Researcher: The target is a putative secreted protein from Mycolicibacterium, possibly just one domain of it: MHTYGIYGQKDYNAWIGKLVCKRLYNNVDHDAFASAKFIGDNLDRHNTTQQNWQFLGAALNYYCPEKRVILDQAAAAQH

The starting binder is a nanobody: QVQLVESGGGLVQAGGSLRLSCAASGSDFFILAMGWYRQAPGKQRELVATIFLYSSTKYADSVKGRFTISRDNAKNTVYLQMNSLKPEDTAVYYCRHIVVIGRRLTPYWGQGTQVTVSS

Backbone model:
């Protein structure tokens, strides 16, 4: 999965986390599930559901805190 | 599969306090929201309080200022501190978590714990 010679896994993960936010701002991803799918497709495919959603929460919190609302919206839509 | 276990219910006099707990256990799940509902005899189940991942909260109007919801993410546990209890708070209290498992977002419910407030 990793193609970085000079840049470590942290640099790629940071880039993916920033891209999560960019995709939300550009309306490429419209909700938390779309963002989680993007993460699952672009990080380690052996990650568990918990790991991918933890990454989503961290990326939102660190890079685009105003988009954290998509998690609340996903939860609130459940009856 | 996720299991929720409530504890902390009981009998208390009006003006008293109780603290409810609900612990989640299972494999490979992620909790988006934790909350409490209650159902009094002859009434529909109603939302009491919800706490979201980043600690924002929502309360029923009837409990605002008296009840406080909190969560311990390391223990996958939600708490409801109930102060200044009134007889109308008498109900079965259910915890409810909104959980991601696989590709699905599913509500899970506890078994319920009785709270009885005597006048």

How does it sit?

Modeller: All the structures and binding effects here are predicted, not measured. Numbering runs sequentially along each chain, with no antibody scheme.

The nanobody lies against a mostly helical surface. In CDR1, D28 hydrogen-bonds to the backbone of target T49 and Q50, F30 packs against target Q50, W53 and Q54, and L32 against target W53, L71 and A75. In CDR2, F52 rests on target D72 and A75, while Y54 bonds to the backbone of target G57 and touches N61, R68 and L71. CDR3 puts V100 on target W53, and I98 and L105 toward the target's C-terminal end.

Researcher: Explain what F30L/Y54H/P107Y does to binding.

Modeller: It greatly impairs predicted binding. No reliable pose emerges, so new contacts can't be read. Losing F30's ring beside target W53 while changing Y54 beside target G57 may weaken both patches at once.

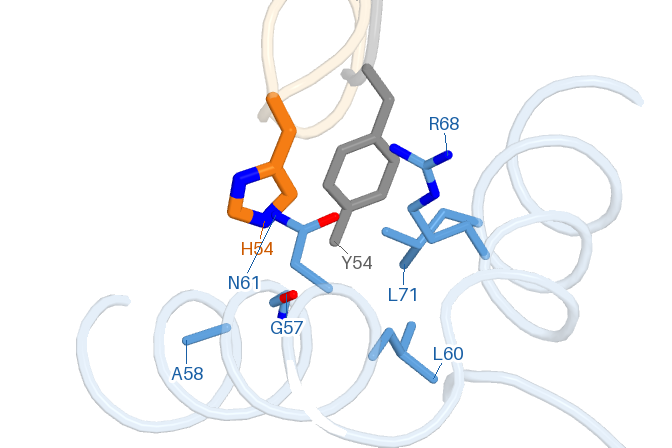
Y54H near target G57, N61, R68 and L71, with the old side chain gray, the new one orange and target residues blue. These views use one predicted model apiece and draw its polar contacts as dashes; the text follows the consensus of the predictions, so the two can differ.

Researcher: Does D28T/Y54L/S56H leave binding unchanged?

Modeller: No, predicted binding drops sharply, again with an uncertain pose. D28 and Y54 both hydrogen-bond to the target's backbone in the starting design, but I can't single out either swap.

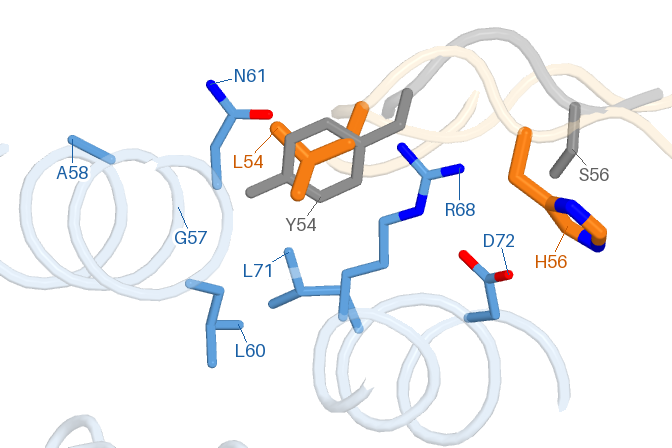
Y54L and S56H near target G57, R68, L71 and D72.

Researcher: What is the expected affinity change for F29Y/A33L/L105F?

Modeller: A large predicted decrease, with no trustworthy placement. Binder F29 and A33 only graze the target, while L105 fits against target F33, A74 and Q78. Every swap adds bulk, so crowding is one possibility.

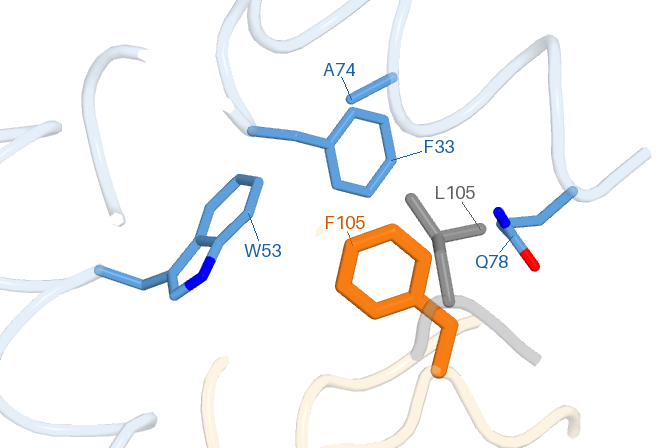
L105F near target F33, W53, A74 and Q78.

Researcher: With L32F/I98F, would the binder hold on more firmly?

Modeller: No, far less firmly in the prediction, and the pose is unresolved. The original side chains both meet target A75, where there may be too little room for a pair of rings.

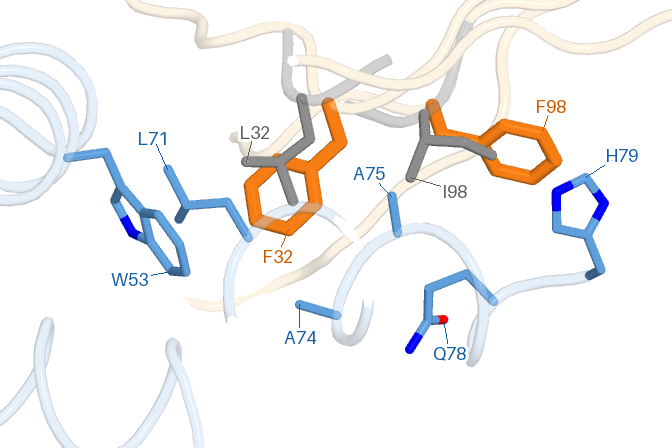
L32F and I98F near target W53, L71, A75 and Q78.

Researcher: Explain the effect of F52Y/S55G.

Modeller: It enhances predicted binding and becomes the running best. Y52 covers target D72 and A75 just as phenylalanine does, and position 55 makes no lasting contact either way. A hydroxyl might suit the polar surroundings, or glycine might ease the loop's turn, but the contacts don't explain the gain.

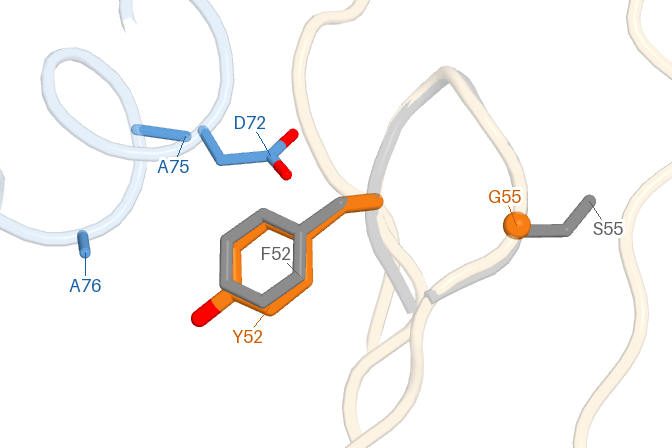
F52Y and S55G near target D72, A75 and A76.

Researcher: On that running best, does Y54F/L105A/P107D leave binding unchanged?

Modeller: Yes, the prediction is about the same, so the swaps aren't kept. F54 keeps the ring's packing but loses the bond to target G57, which suggests that bond is dispensable. A105 still reaches target F33 but not A74, which binder L32 picks up. D107 gives up proline's contact with target Q78.

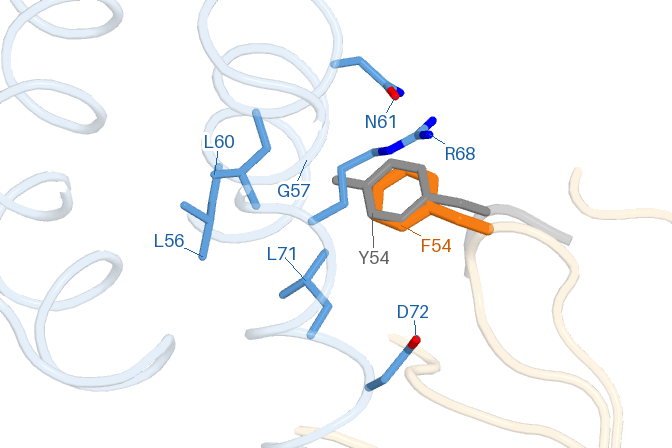
Y54F near target G57, N61, R68 and L71.

Researcher: What affinity change is expected for D28T/F29T?

Modeller: None to speak of in the prediction, and the running best stays. T28 loses the bonds to target T49 and Q50, and position 29 remains marginal. New hydrogen bonds, from binder S56 to target D72 and binder G102 to target T49, may compensate.

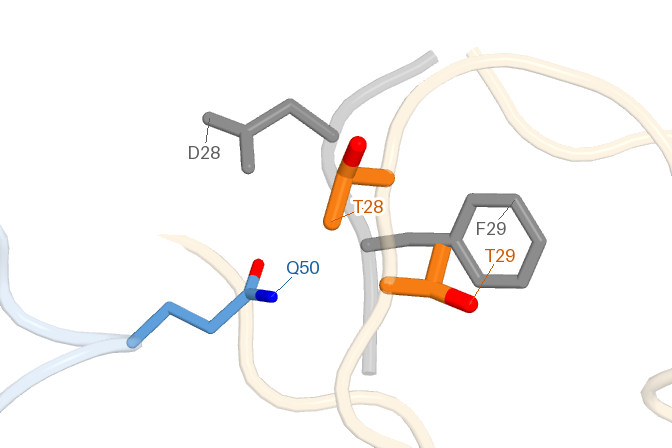
D28T and F29T near target Q50, with the old binder laid onto the new pose.

Researcher: Would Y54L/S56R/T106I hold on more firmly?

Modeller: No, the modelled hold is far weaker. L54 keeps only target R68 from the tyrosine's contacts, and I106 stays off the interface. R56 forms a salt bridge with target D72, which apparently doesn't make up for the lost packing.

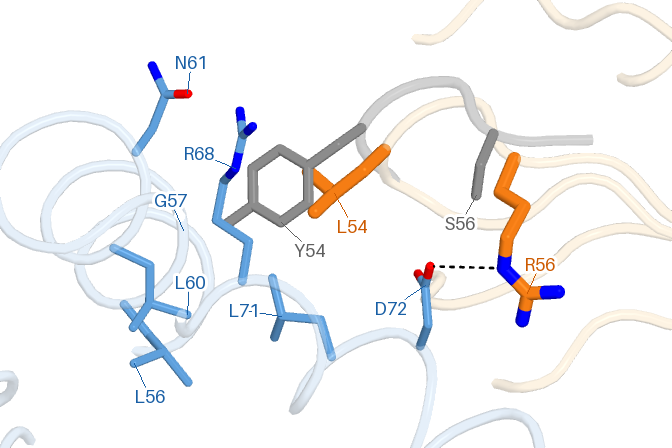
Y54L and S56R near target G57, R68, L71 and D72.

Researcher: Explain what D28S/Y52R does.

Modeller: It severely impairs predicted binding. S28 lets go of target T48, T49 and Q50. R52 pairs with the charge of target D72 but leaves A75, and binder L32 slips off target W53. An exposed salt bridge competes with water, so it may be a poor trade for those contacts.

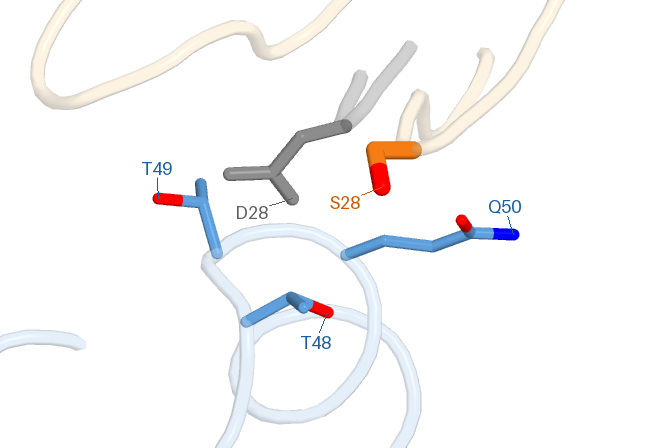
D28S near target T48, T49 and Q50.

Researcher: Does L53W/V100Y/G102T leave binding unchanged?

Modeller: No, computed binding falls a long way. The new tryptophan packs against target L71, and Y100 spreads over target F33, T49 and W53. Meanwhile T102 drifts from target T49, and binder L32 trades target L71 for A74. Added contact may come with strain, though the cause is unclear.

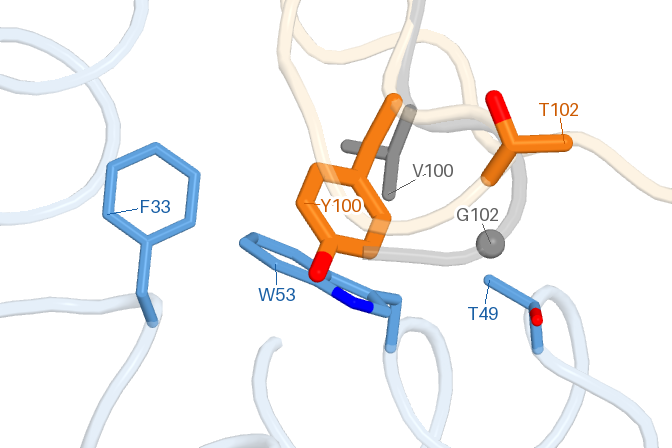
V100Y and G102T near target F33, T49 and W53.

Researcher: What is the expected change for F30L/V100I/G102L?

Modeller: A large decrease in predicted affinity. L30 still meets target W53 and Q54, and I100 adds target T49, but L102 makes no stable contact. Binder D28 also loses its hold on target T48 and T49, so the larger CDR3 side chains may be displacing that edge.

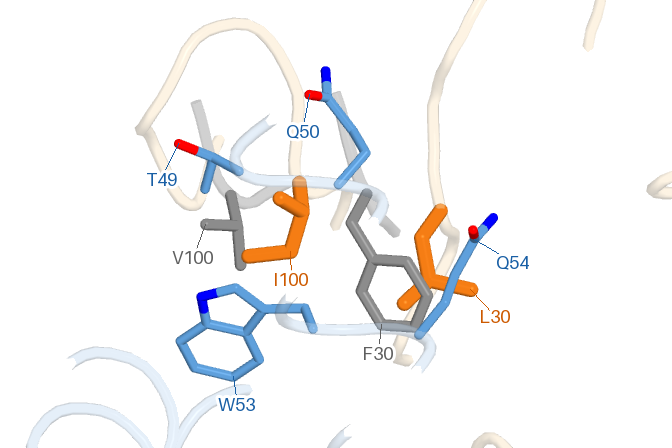
F30L and V100I near target T49, Q50, W53 and Q54.

Researcher: Would R103E/L105R/P107S grip more firmly?

Modeller: Yes, more firmly by prediction, and it becomes the running best. R105 keeps leucine's contact with target F33, packs against A75 and A77, and hydrogen-bonds to the backbone of A74, A75 and A77. A target helix ends there, and the free carbonyls at such an end suit a positive donor. That is a plausible reason, though the swaps come together. E103 only brushes target F33, and S107 leaves target Q78.

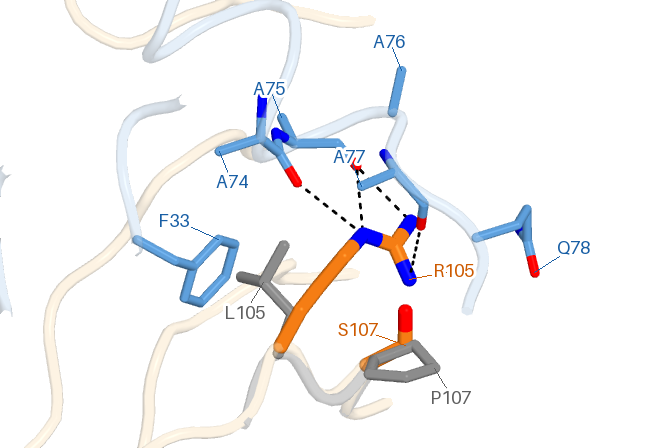
L105R and P107S near target F33, A74, A75, A77 and Q78.

Researcher: Explain what D28Q/F29W/Y54N does to this running best.

Modeller: It strongly impairs predicted binding. Q28 loses the bonds to target T49 and Q50, and W29 stays peripheral. N54 bonds to target D72 but abandons N61, R68 and L71, probably being too small and polar to cover that patch.

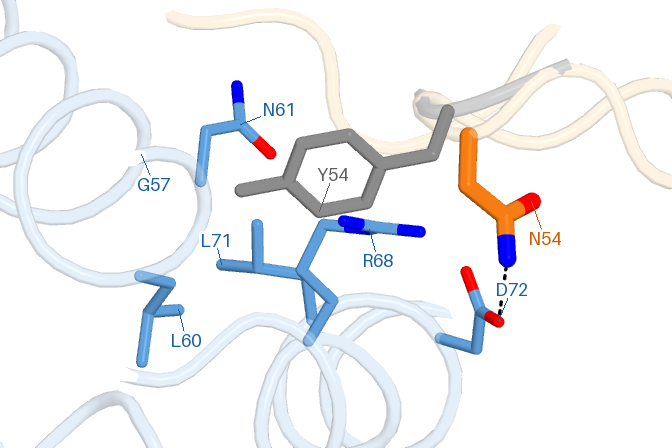
Y54N near target G57, N61, R68, L71 and D72.

Researcher: Does S56K/V100L/R105N leave binding unchanged?

Modeller: No, it goes down steeply in the prediction. K56 hardly reaches target D72, and L100 keeps valine's partners, target F33 and W53. The clearest loss is at the shorter N105, which retains only the bond to target A74, though that needn't be the whole cause.

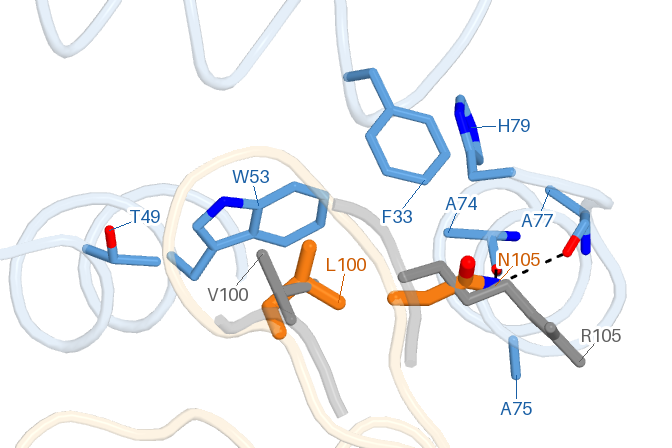
R105N and V100L near target F33, W53, A74, A75 and A77.

Researcher: What change is expected for F30E/Y52K/Y54F?

Modeller: A large predicted decrease, without a dependable pose. Y54F is tolerated in an earlier mutant, so I suspect the charges replacing rings beside target W53 and A75. Burying a charge against nonpolar surface is costly.

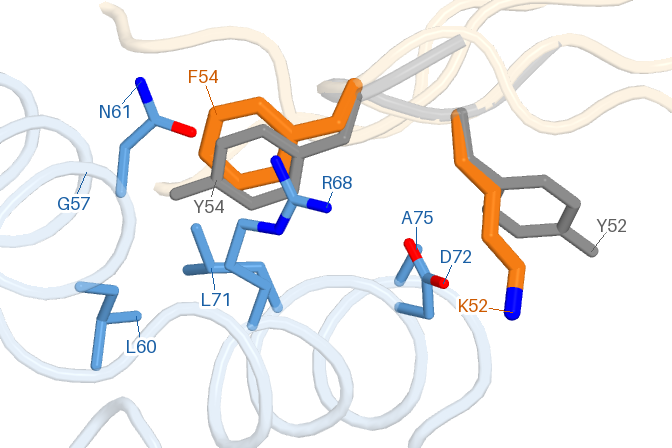
Y54F and Y52K near target G57, R68, D72 and A75, with the mutant laid onto the earlier design's pose.

Researcher: Would Y54F/S56T/R105A hold on more firmly?

Modeller: No, about as firmly in the prediction, so it isn't carried forward. F54 packs against target G57, N61, R68 and L71, and T56 stays marginal. A105 loses all of arginine's backbone bonds, while it and binder I98 gain target Q78. Those bonds therefore seem replaceable.

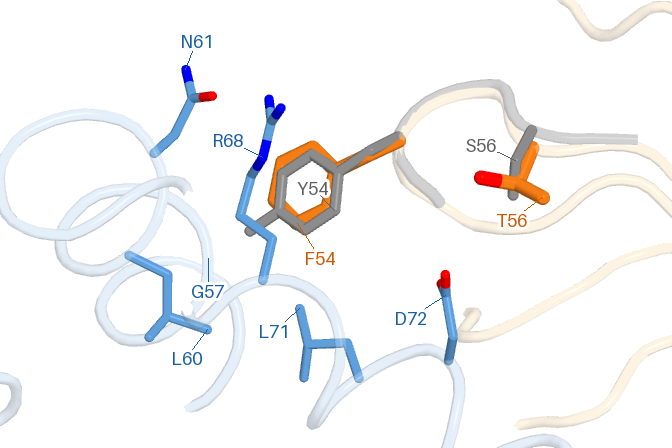
Y54F and S56T near target G57, N61, R68, L71 and D72.

Researcher: Explain the effect of F29W/L53T/Y54H.

Modeller: It impairs predicted binding. W29 adds no real contact, and T53 keeps target L71. Like asparagine, H54 turns toward target D72 and leaves the R68 and L71 patch. Binder D28 also loses its bond to target Q50.

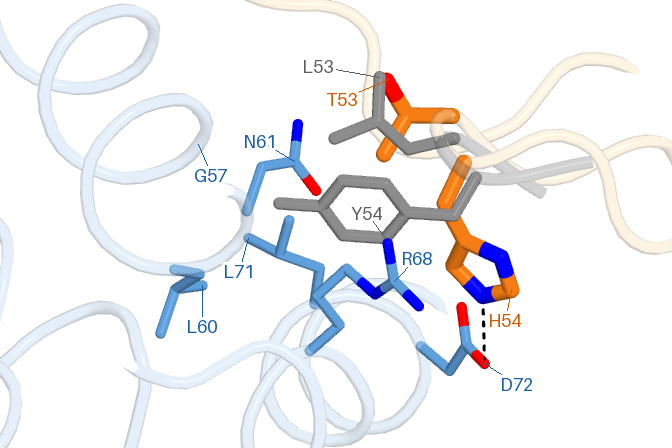
Y54H and L53T near target G57, R68, L71 and D72.

Researcher: Does L53A/Y54L/S56K leave binding unchanged?

Modeller: No, predicted binding goes up, making this the running best. A53 withdraws from target L71, and K56 only skims target D72. L54 gives up tyrosine's hydrogen bond and target N61 but packs against G57, R68 and L71. Y54L also appears in earlier losing mutants, so context seems to matter. Perhaps the smaller neighbour at 53 lets leucine settle.

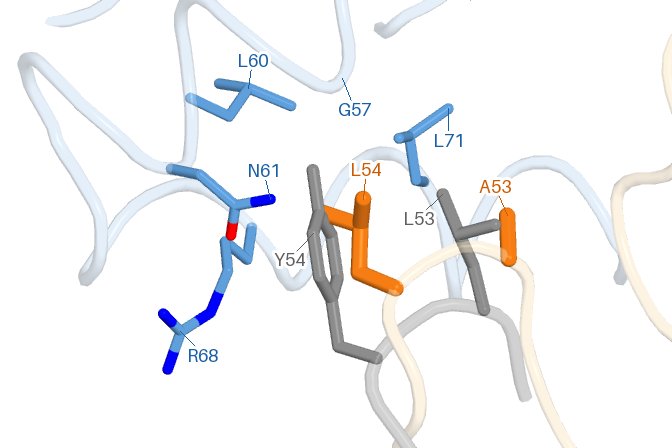
Y54L and L53A near target G57, R68 and L71.

Researcher: What is the expected change for Y52F/K56S/R105L?

Modeller: A large decrease in predicted affinity. Each swap restores a starting residue. F52 keeps target D72 and A75, and S56 gains a bond to D72. L105 packs against target F33 and Q78 but cannot make arginine's bonds to A74 and A75. That loss may contribute, although alanine's earlier tolerance there argues against a simple explanation.

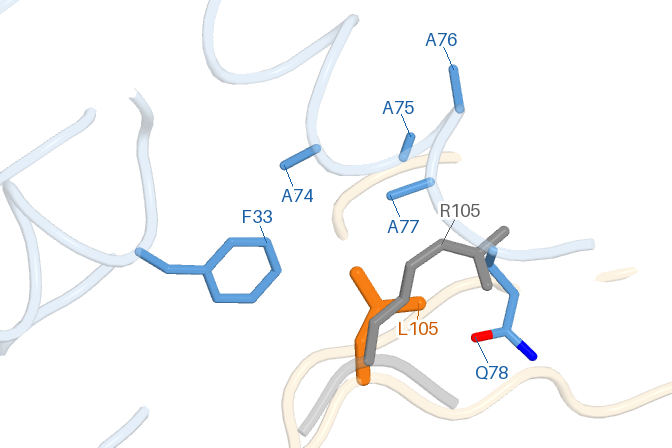
R105L near target F33, A74, A75, A77 and Q78.

Researcher: Which design comes out best overall?

Modeller: The one carrying F52Y/S55G, R103E/L105R/P107S and L53A/Y54L/S56K. It is predicted to bind far better than the start, with a confidently modelled interface: QVQLVESGGGLVQAGGSLRLSCAASGSDFFILAMGWYRQAPGKQRELVATIYALGKTKYADSVKGRFTISRDNAKNTVYLQMNSLKPEDTAVYYCRHIVVIGERRTSYWGQGTQVTVSS

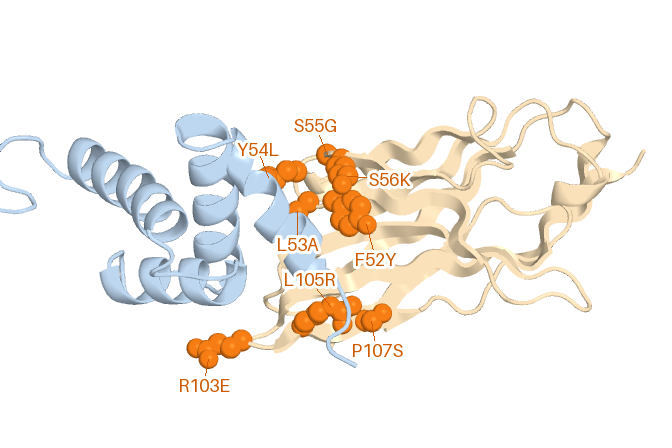
The final complex, with the target pale blue, the binder pale orange and side chains that differ from the start as orange spheres.

Researcher: What does this target want from a binder?

Modeller: The predictions favor nonpolar cover over target W53 and A75: a ring at binder position 30 and modest aliphatic side chains in L32, I98 and V100. Y52 lies over target D72 and A75. Position 54 favors hydrophobic packing against target G57, R68 and L71, from a ring or, in the setting that includes A53, leucine.

At the edges, they favor D28 and G102 bonding to target T49, and R105 bonding to the helix end at target A74 and A75, although some mutants do without the bonds from 28 or 105 at little predicted cost.

They disfavor mutants with extra bulk at binder 32, 98, 100 or 102, charges at 30 or 52, or histidine or asparagine at 54. Reaching for target D72 at the expense of packing also fares poorly. Since the swaps always come in groups, these preferences are inferences about combinations.